Researcher: The target is a halobacterial output domain-containing protein from Natrinema, possibly just one domain of it: MIVRQIEGSDSPSQTVLRAVATETNTPVLELEPLYDTIDPEALNTLVTGNGAVRVAFDYQDFTVTVDAERVVLE

The starting antibody Fv, numbered sequentially along each chain, is: VH: EVQLVESGGGLVQPGGSLRLSCAASGFDLDPFSIHWVRQAPGKGLEWVAYIFIAISSTSYADSVKGRFTISADTSKNTAYLQMNSLRAEDTAVYYCARANLLSMLTRDGLVAGFFNYWGQGTLVTVSS VL: DIQMTQSPSSLSASVGDRVTITCRASQSISNKLAWYQQKPGKAPKLLIYSASRLRSGVPSRFSGSRSGTDFTLTISSLQPEDFATYYCQQYNSLPATFGQGTKVEIK

The two are predicted to dock like this:
Amino acid sequence: MIVRQIEGSDSPSQTVLRAVATETNTPVLELEPLYDTIDPEALNTLVTGNGAVRVAFDYQDFTVTVDAERVVLE
Amino acid sequence: EVQLVESGGGLVQPGGSLRLSCAASGFDLDPFSIHWVRQAPGKGLEWVAYIFIAISSTSYADSVKGRFTISADTSKNTAYLQMNSLRAEDTAVYYCARANLLSMLTRDGLVAGFFNYWGQGTLVTVSS
Amino acid sequence: DIQMTQSPSSLSASVGDRVTITCRASQSISNKLAWYQQKPGKAPKLLIYSASRLRSGVPSRFSGSRSGTDFTLTISSLQPEDFATYYCQQYNSLPATFGQGTKVEIK
């Protein structure tokens, strides 16, 4: 289980990409496009909007869980 | 390990009701979309319904709309399919599945995804 | 609704054969197509998503391709465990819709 805090200048979707890139030792541009798994703008809108929304999906052999505060890779 | 286990299938007369359960283990239901997909004997696959608990979003195939209700109980980590006014054409193996794609431009939308985890299925037979 | 027309409905093949199954969408679905393998009495198993991406753990003899609205699943050298029914599925829009299936049988 890997936990990444969402930094103030990054979106949730960017945090997903950076976390996966780090854990796989793979440049972000070489990862499969996130939009083939989940719409990054829709993800960002859901988790940063009003309410306590938590979204999960499978990406790059991780189960990814995202909310307004952090990204969890399992 | 991710697992989904369906239960509640059986033999029922036309016009009757059944409730199917989908018990999840190895993950929490609420941040995922959970779908029901059915397969009539000797036939192909048909999507039935989804629930995305995080935003209370549900959708149904036209063939079951108004008769089936999908729900979940997060304290039991279980999704349910309440099937009312059953017809012979509802006879099928019912699978629950965890979808991997969420394509929403609004809070209320969910585009059907592909299904990377499936339960073993439960048989519903609707017969006089 | 988007119709998925899958062909052939069945085929007979020998171990080691190259097998090709096609699926055509009634309208554009981008690359939002998945392929499943199903054995009797079992749930479908995901093989391929995004038209051509192999699910982790799926053997490399499986591949997928897209040409416009035509999609192809290829098994480069058929193995005994590959005798099954295969389904395509579009996930571009609701309702999700599946092809009718292709049964791959031993010759």
């Amino acid at each position: 289980m890997i936990v990444r805090q969402i930094e103030g200048s990054d979106s949730p979707s960017q945090t997903v990409l950076r976390a996966v890139a780090t854990e796989t030792n793979t440049p972000v541009l070489e990862l499969e496009p996130l939009y083939d798994t989940i719409d990054p703008e829709a993800l960002n809108t859901l988790v940063t909007g009003n309410g306590a929304v938590r979204v999960a999906f499978d990406y790059q052999d991780f189960t990814v869980t995202v909310d307004a505060e952090r990204v969890v890779l399992e | 390990e991710v697992q989904l286990v369906e239960s509640g299938g059986g033999l029922v007369q036309p016009g009757g009701s059944l409730r199917l359960s989908c018990a999840a283990s190895g993950f929490d239901l609420d941040p995922f979309s959970i779908h029901w997909v059915r397969q009539a004997p000797g036939k192909g696959l048909e999507w039935v319904a989804y629930i995305f608990i995080a935003i209370s979003s549900t959708s149904y195939a036209d063939s079951v709309k108004g008769r089936f209700t999908i729900s979940a109980d997060t304290s039991k980590n279980t999704a349910y399919l309440q099937m009312n006014s059953l017809r012979a054409e509802d006879t099928a193996v019912y699978y629950c599945a965890r979808a991997n794609l969420l394509s929403m431009l609004t809070r209320d939308g969910l585009v059907a995804g592909f299904f990377n985890y499936w339960g073993q299925g439960t048989l519903v037979t609707v017969s006089s | 609704d988007i119709q998925m027309t899958q062909s052939p409905s069945s085929l007979s093949a020998s171990v080691g054969d190259r097998v090709t199954i096609t699926c055509r969408a009634s309208q554009s679905i981008s690359n939002k197509l998945a392929w499943y393998q199903q054995k009797p009495g079992k749930a479908p198993k995901l093989l391929i998503y995004s038209a051509s991406r192999l699910r982790s753990g799926v053997p490399s003899r499986f591949s997928g391709s897209r040409s416009g609205t035509d999609f192809t699943l290829t098994i480069s050298s058929l193995q005994p465990e590959d005798f099954a029914t295969y389904y395509c599925q579009q996930y571009n829009s609701l309702p999700a819709t599946f092809g009718q299936g292709t049964k791959v049988e031993i010759k």

Where does it sit?

Modeller: The heavy chain covers target R54, the strand residues V55, A56, D58 and T63, and the helical A42 and L46. The light chain faces the target's acidic E32, D36 and D61. All structures and binding effects here are computed, not measured in a laboratory.

Researcher: What does heavy L101T, in CDR-H3, do?

Modeller: This mutant is predicted to bind more tightly than the start and becomes the running best. Leucine only grazes target T37 and I38, whereas threonine settles against T37, suggesting that a small polar side chain fits better. Nearby, heavy L105 replaces heavy M104 against target L46.

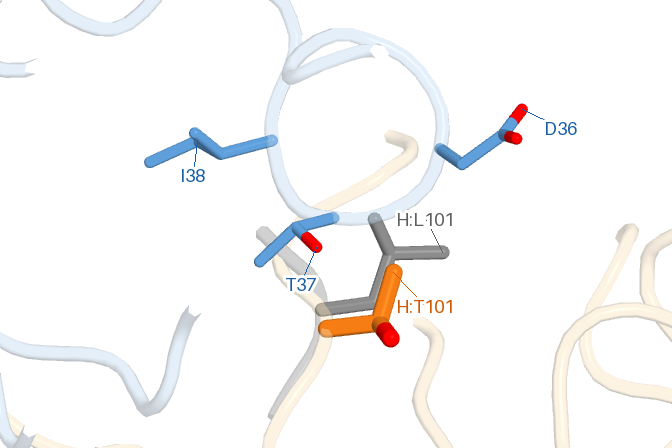
Heavy L101T near target D36, T37 and I38, with the old side chain gray, the new one orange and target residues blue. Here and below, any dashes link polar atoms that lie close in one sampled model; some don't hold up in repeat predictions, and the text doesn't count them.

Researcher: And heavy P31H + heavy M104I + light Y49R + light S50G?

Modeller: Predicted binding is tighter, so all four swaps carry forward. Heavy I104 nestles against target I38 and A42, where methionine has no steady contact. Light R49, in the framework, turns tyrosine's hydrogen bond with target E32 into a salt bridge, while light G50 touches nothing steadily. In CDR-H1, heavy H31 keeps the backbone hydrogen bond to target A56 but packs less broadly, and heavy D28 and D30 lose their salt bridges to target R54. No single swap can take the credit.

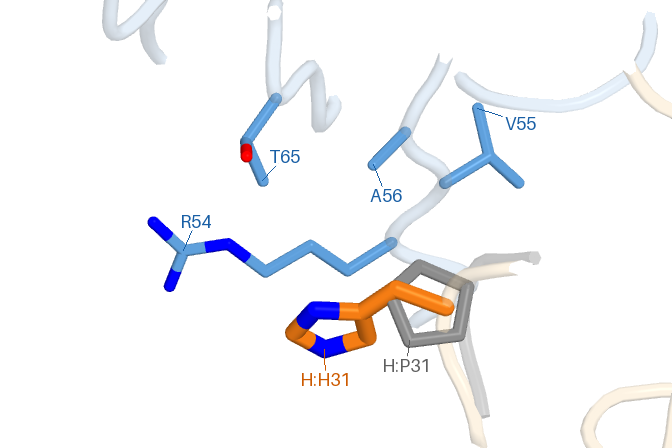
Heavy P31H beside target R54, V55, A56 and T65.

Researcher: What about heavy H31I + heavy T101L + heavy I104M + light G50S?

Modeller: The prediction is much weaker binding than the running best. Heavy L101 loses threonine's packing and its hydrogen bond, present in the running best, to the target T37 backbone. Heavy M104 lets go of target I38 and A42. These losses plausibly outweigh heavy I31's added contact with target A56 and light S50's faint touch on target E32 and D36.

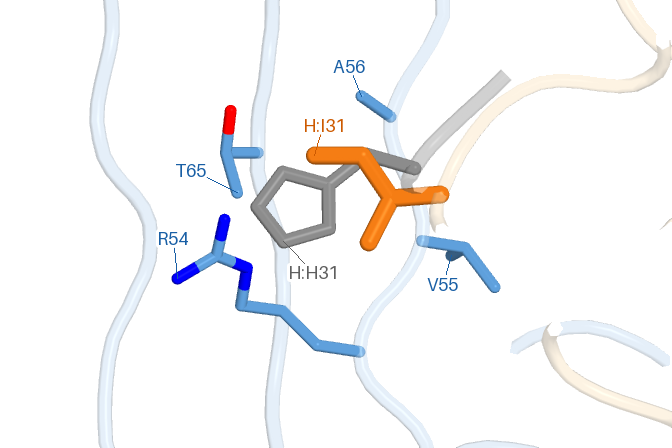
Heavy H31I beside target R54, V55, A56 and T65.

Researcher: How does heavy F32V, in CDR-H1, fare?

Modeller: It is predicted to bind much more weakly, with no reliable placement on the target. Phenylalanine rests on target A56 and T63, and valine may be too short to reach them.

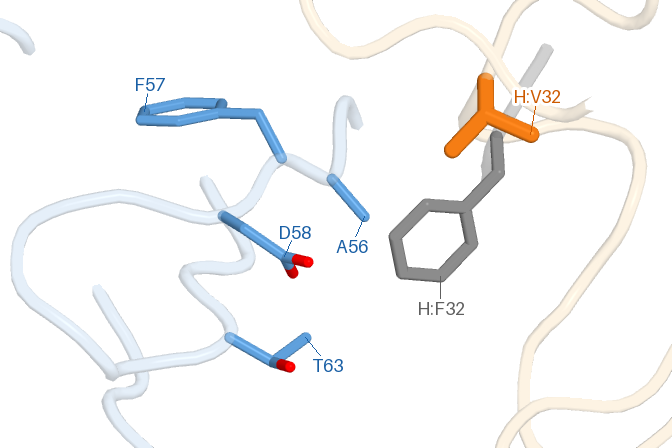
Heavy F32V near target A56, F57, D58 and T63.

Researcher: Heavy D30Y + heavy N100Y?

Modeller: Much weaker binding is expected, and the pose is uncertain. In the running best, heavy D30 brushes target R54, and heavy N100 in CDR-H3 hydrogen-bonds to target D58, backbone to backbone. A bulky ring might crowd that pairing, but either swap could be responsible.

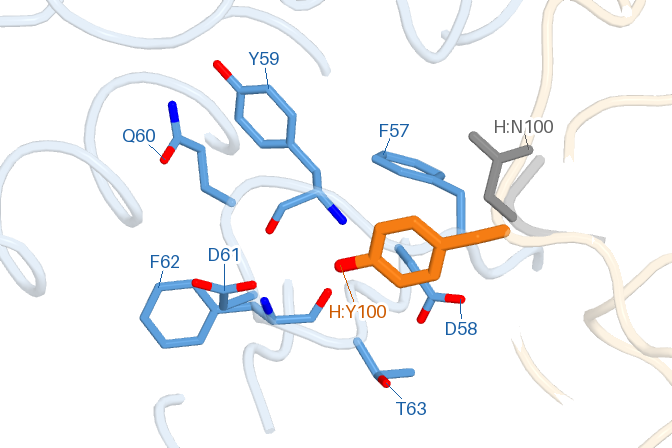
Heavy N100Y, laid onto the earlier design's pose, beside target F57 through T63.

Researcher: What happens with heavy H31P + heavy I55L + heavy T101L + heavy I104F?

Modeller: The combination is predicted to bind more weakly. Heavy P31 adds packing against target A56, and heavy L55 in CDR-H2 firms up contact with target L46. However, heavy L101 cannot supply threonine's hydrogen bond, and heavy F104 leaves target I38 and A42 for L46. The CDR-H3 swaps are plausible causes, though neither is isolated.

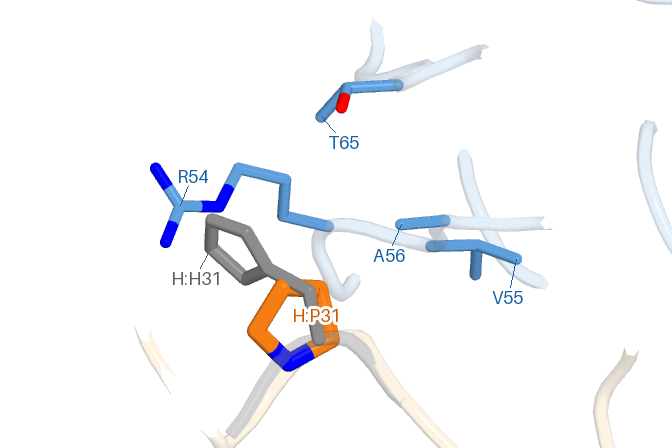
Heavy H31P beside target R54, V55, A56 and T65.

Researcher: And heavy R98I, at the base of CDR-H3?

Modeller: Binding is modelled as much weaker, without a trustworthy pose. Arginine forms a salt bridge with target D58. Isoleucine is shorter and uncharged, so it probably leaves that carboxylate without a key partner.

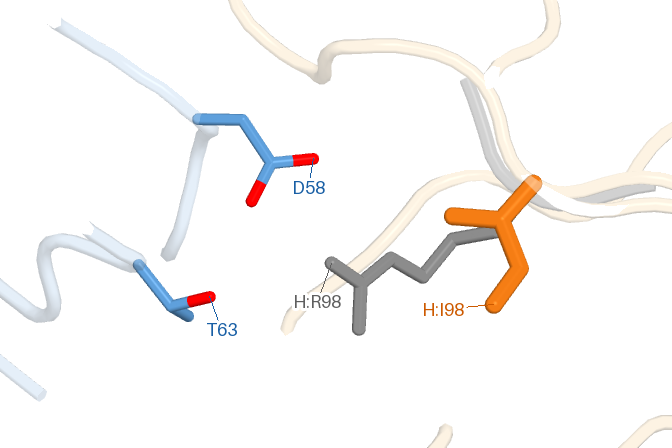
Heavy R98I, laid onto the earlier design's pose, near target D58 and T63.

Researcher: What of heavy Y117K, at that loop's other end?

Modeller: It is predicted to bind about as tightly, so the running best stands. Tyrosine only skims target D58, and lysine finds no lasting contact. Merely placing a positive charge near an acid seems insufficient.

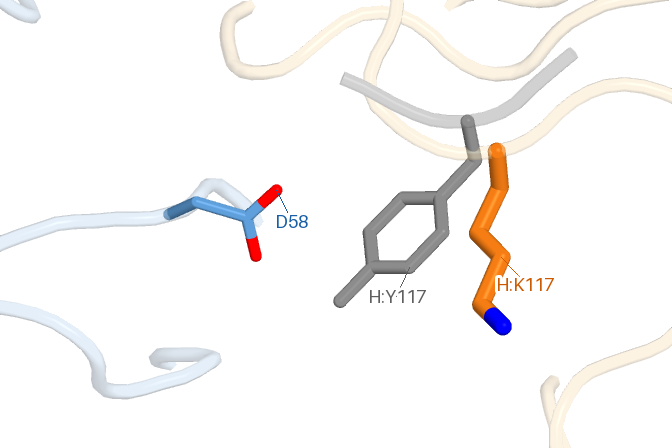
Heavy Y117K near target D58.

Researcher: Heavy A54G + light S56R?

Modeller: This mutant is predicted to bind more tightly and becomes the running best. In CDR-H2, glycine comes just within reach of target V53, where alanine has no steady contact. In CDR-L2, arginine only brushes target D61, as serine does. Charge attraction or backbone freedom could help, but these contacts don't explain the gain.

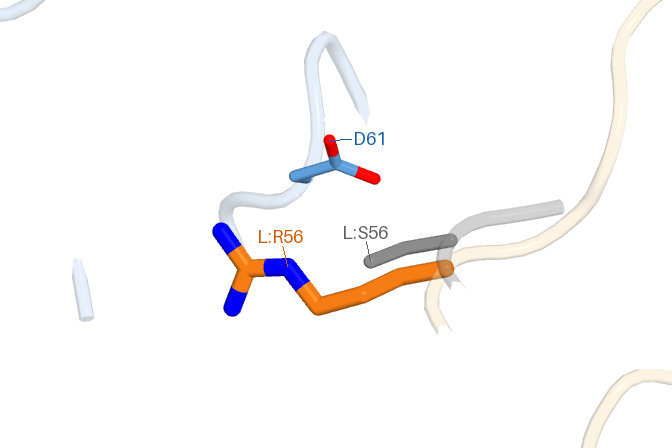
Light S56R near target D61.

Researcher: What does heavy A99Y do in CDR-H3?

Modeller: Predicted binding is far weaker, and no dependable pose emerges. Alanine hardly meets target D58, so lost contact explains little. A large ring may instead disturb the loop's shape.

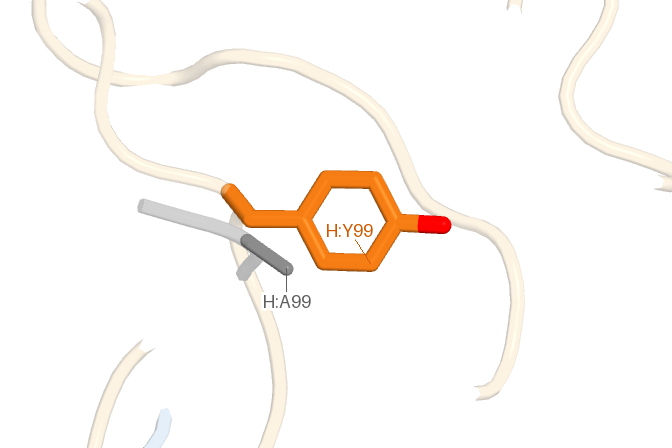
Heavy A99Y, with no target residue close enough to be drawn.

Researcher: And light R53Y, in CDR-L2?

Modeller: It is expected to bind much more weakly. Tyrosine still lies against target E32 but cannot form arginine's salt bridge, suggesting that charge matters here. Across the interface, heavy H31 also loses its backbone hydrogen bond to target A56.

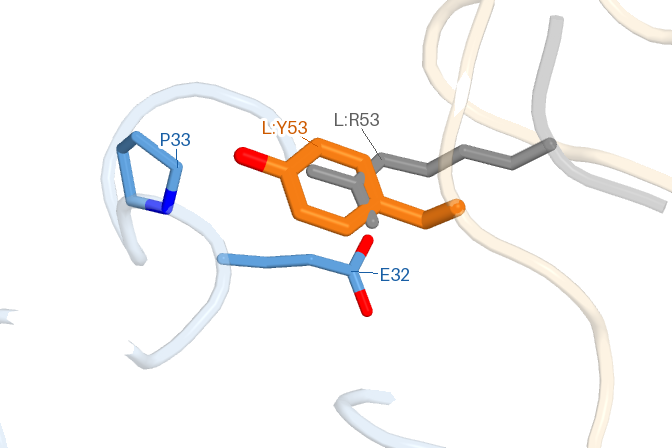
Light R53Y beside target E32 and P33.

Researcher: How about heavy L102Y, in CDR-H3?

Modeller: Much weaker binding is predicted, with the placement in doubt. Leucine sits against target V55, a nonpolar spot that may have no room for tyrosine's ring and hydroxyl.

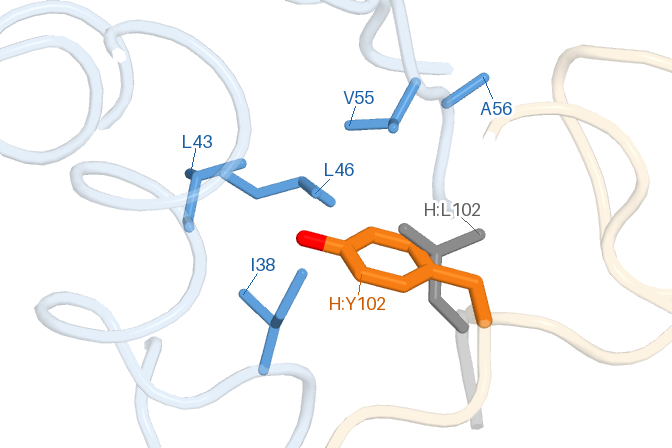
Heavy L102Y among target I38, L43, L46, V55 and A56.

Researcher: What about heavy T101L + heavy L102A + heavy N116G + light R49Y?

Modeller: This mutant is predicted to bind far more weakly, and its pose is unreliable. The swaps remove, in order, the side chains that hydrogen-bond to target T37, cover V55, skim D58 and salt-bridge to E32. Their separate costs cannot be told apart.

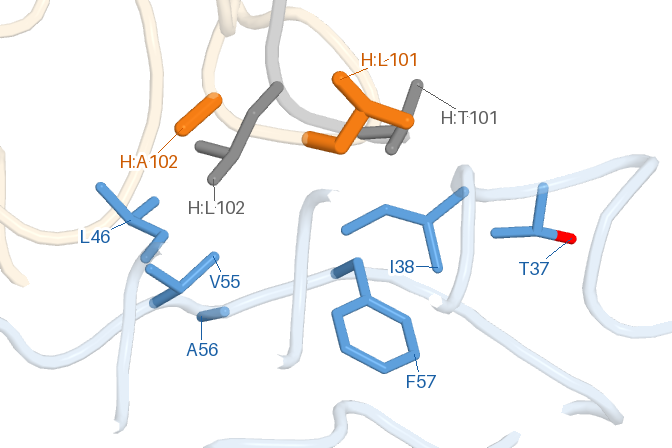
Heavy T101L and L102A near target T37, I38, L46, V55, A56 and F57.

Researcher: Heavy F32L?

Modeller: Predicted binding is essentially unchanged, and the running best keeps phenylalanine. Leucine holds target A56 but gives up T63, which gains a hydrogen bond from heavy R98. Set beside valine's result, this suggests the position needs hydrophobic reach more than aromaticity.

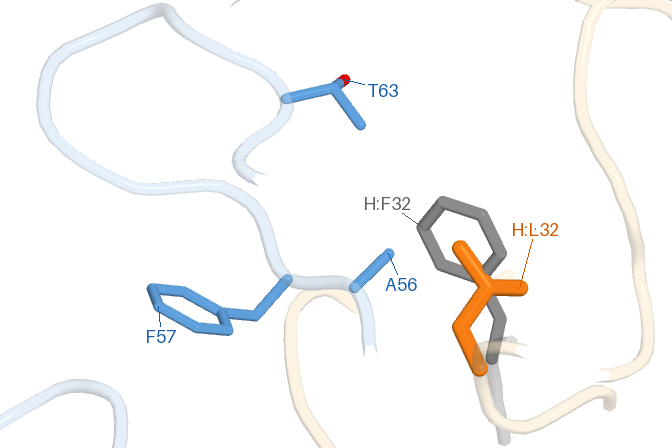
Heavy F32L near target A56, F57 and T63.

Researcher: And heavy H31P alone?

Modeller: It is predicted to bind more tightly and becomes the running best. Proline keeps histidine's backbone hydrogen bond and extends the packing from target R54 and V55 to A56. Heavy D28 and D30 regain their salt bridges to target R54, perhaps because the rigid ring steadies CDR-H1. The earlier mutants carrying swaps to and from proline probably owe their outcomes to the accompanying changes.

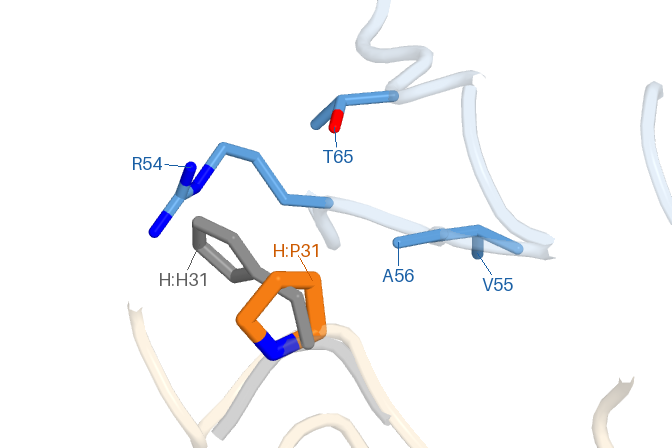
Heavy H31P beside target R54, V55, A56 and T65.

Researcher: Which design is best overall?

Modeller: That last mutant, predicted to bind much more tightly than the start, with a confidently modelled interface. It carries heavy A54G + heavy L101T + heavy M104I + light Y49R + light S50G + light S56R: VH: EVQLVESGGGLVQPGGSLRLSCAASGFDLDPFSIHWVRQAPGKGLEWVAYIFIGISSTSYADSVKGRFTISADTSKNTAYLQMNSLRAEDTAVYYCARANTLSILTRDGLVAGFFNYWGQGTLVTVSS VL: DIQMTQSPSSLSASVGDRVTITCRASQSISNKLAWYQQKPGKAPKLLIRGASRLRRGVPSRFSGSRSGTDFTLTISSLQPEDFATYYCQQYNSLPATFGQGTKVEIK

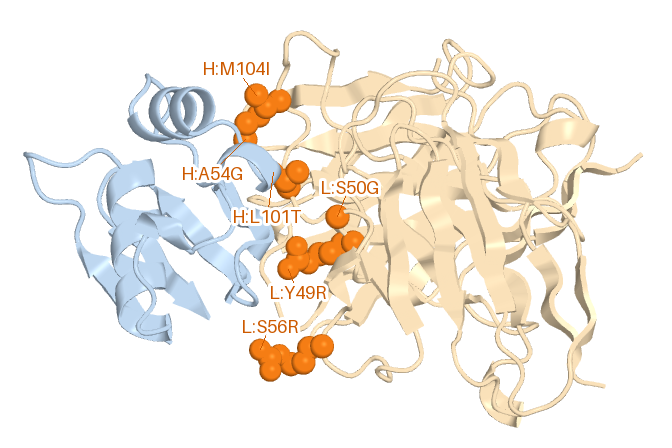
The final complex, target pale blue and binder pale orange, with side chains that differ from the start as orange spheres.

Researcher: What does this target want from a binder?

Modeller: The predictions favor charged partners around a closely fitted nonpolar middle. Arginines at heavy 98 and light 53 pair with target D58 and E32. Those at light 49 and 56 meet target E32 and D61 in the final design, though neither is tested alone. Heavy D28 and D30 answer target R54.

Along the target strand, the predictions favor proline at heavy 31, phenylalanine or leucine at heavy 32, and leucine at heavy 102, with heavy 31 and 100 making backbone hydrogen bonds. Heavy T101 suits target T37, and heavy I104, likewise never isolated, covers target I38, A42 and L46. They disfavor removing the arginine at heavy 98 or light 53, shrinking heavy 32 to valine, restoring leucine at heavy 101, and putting tyrosine at heavy 99 or 102, or at heavy 30 and 100 together.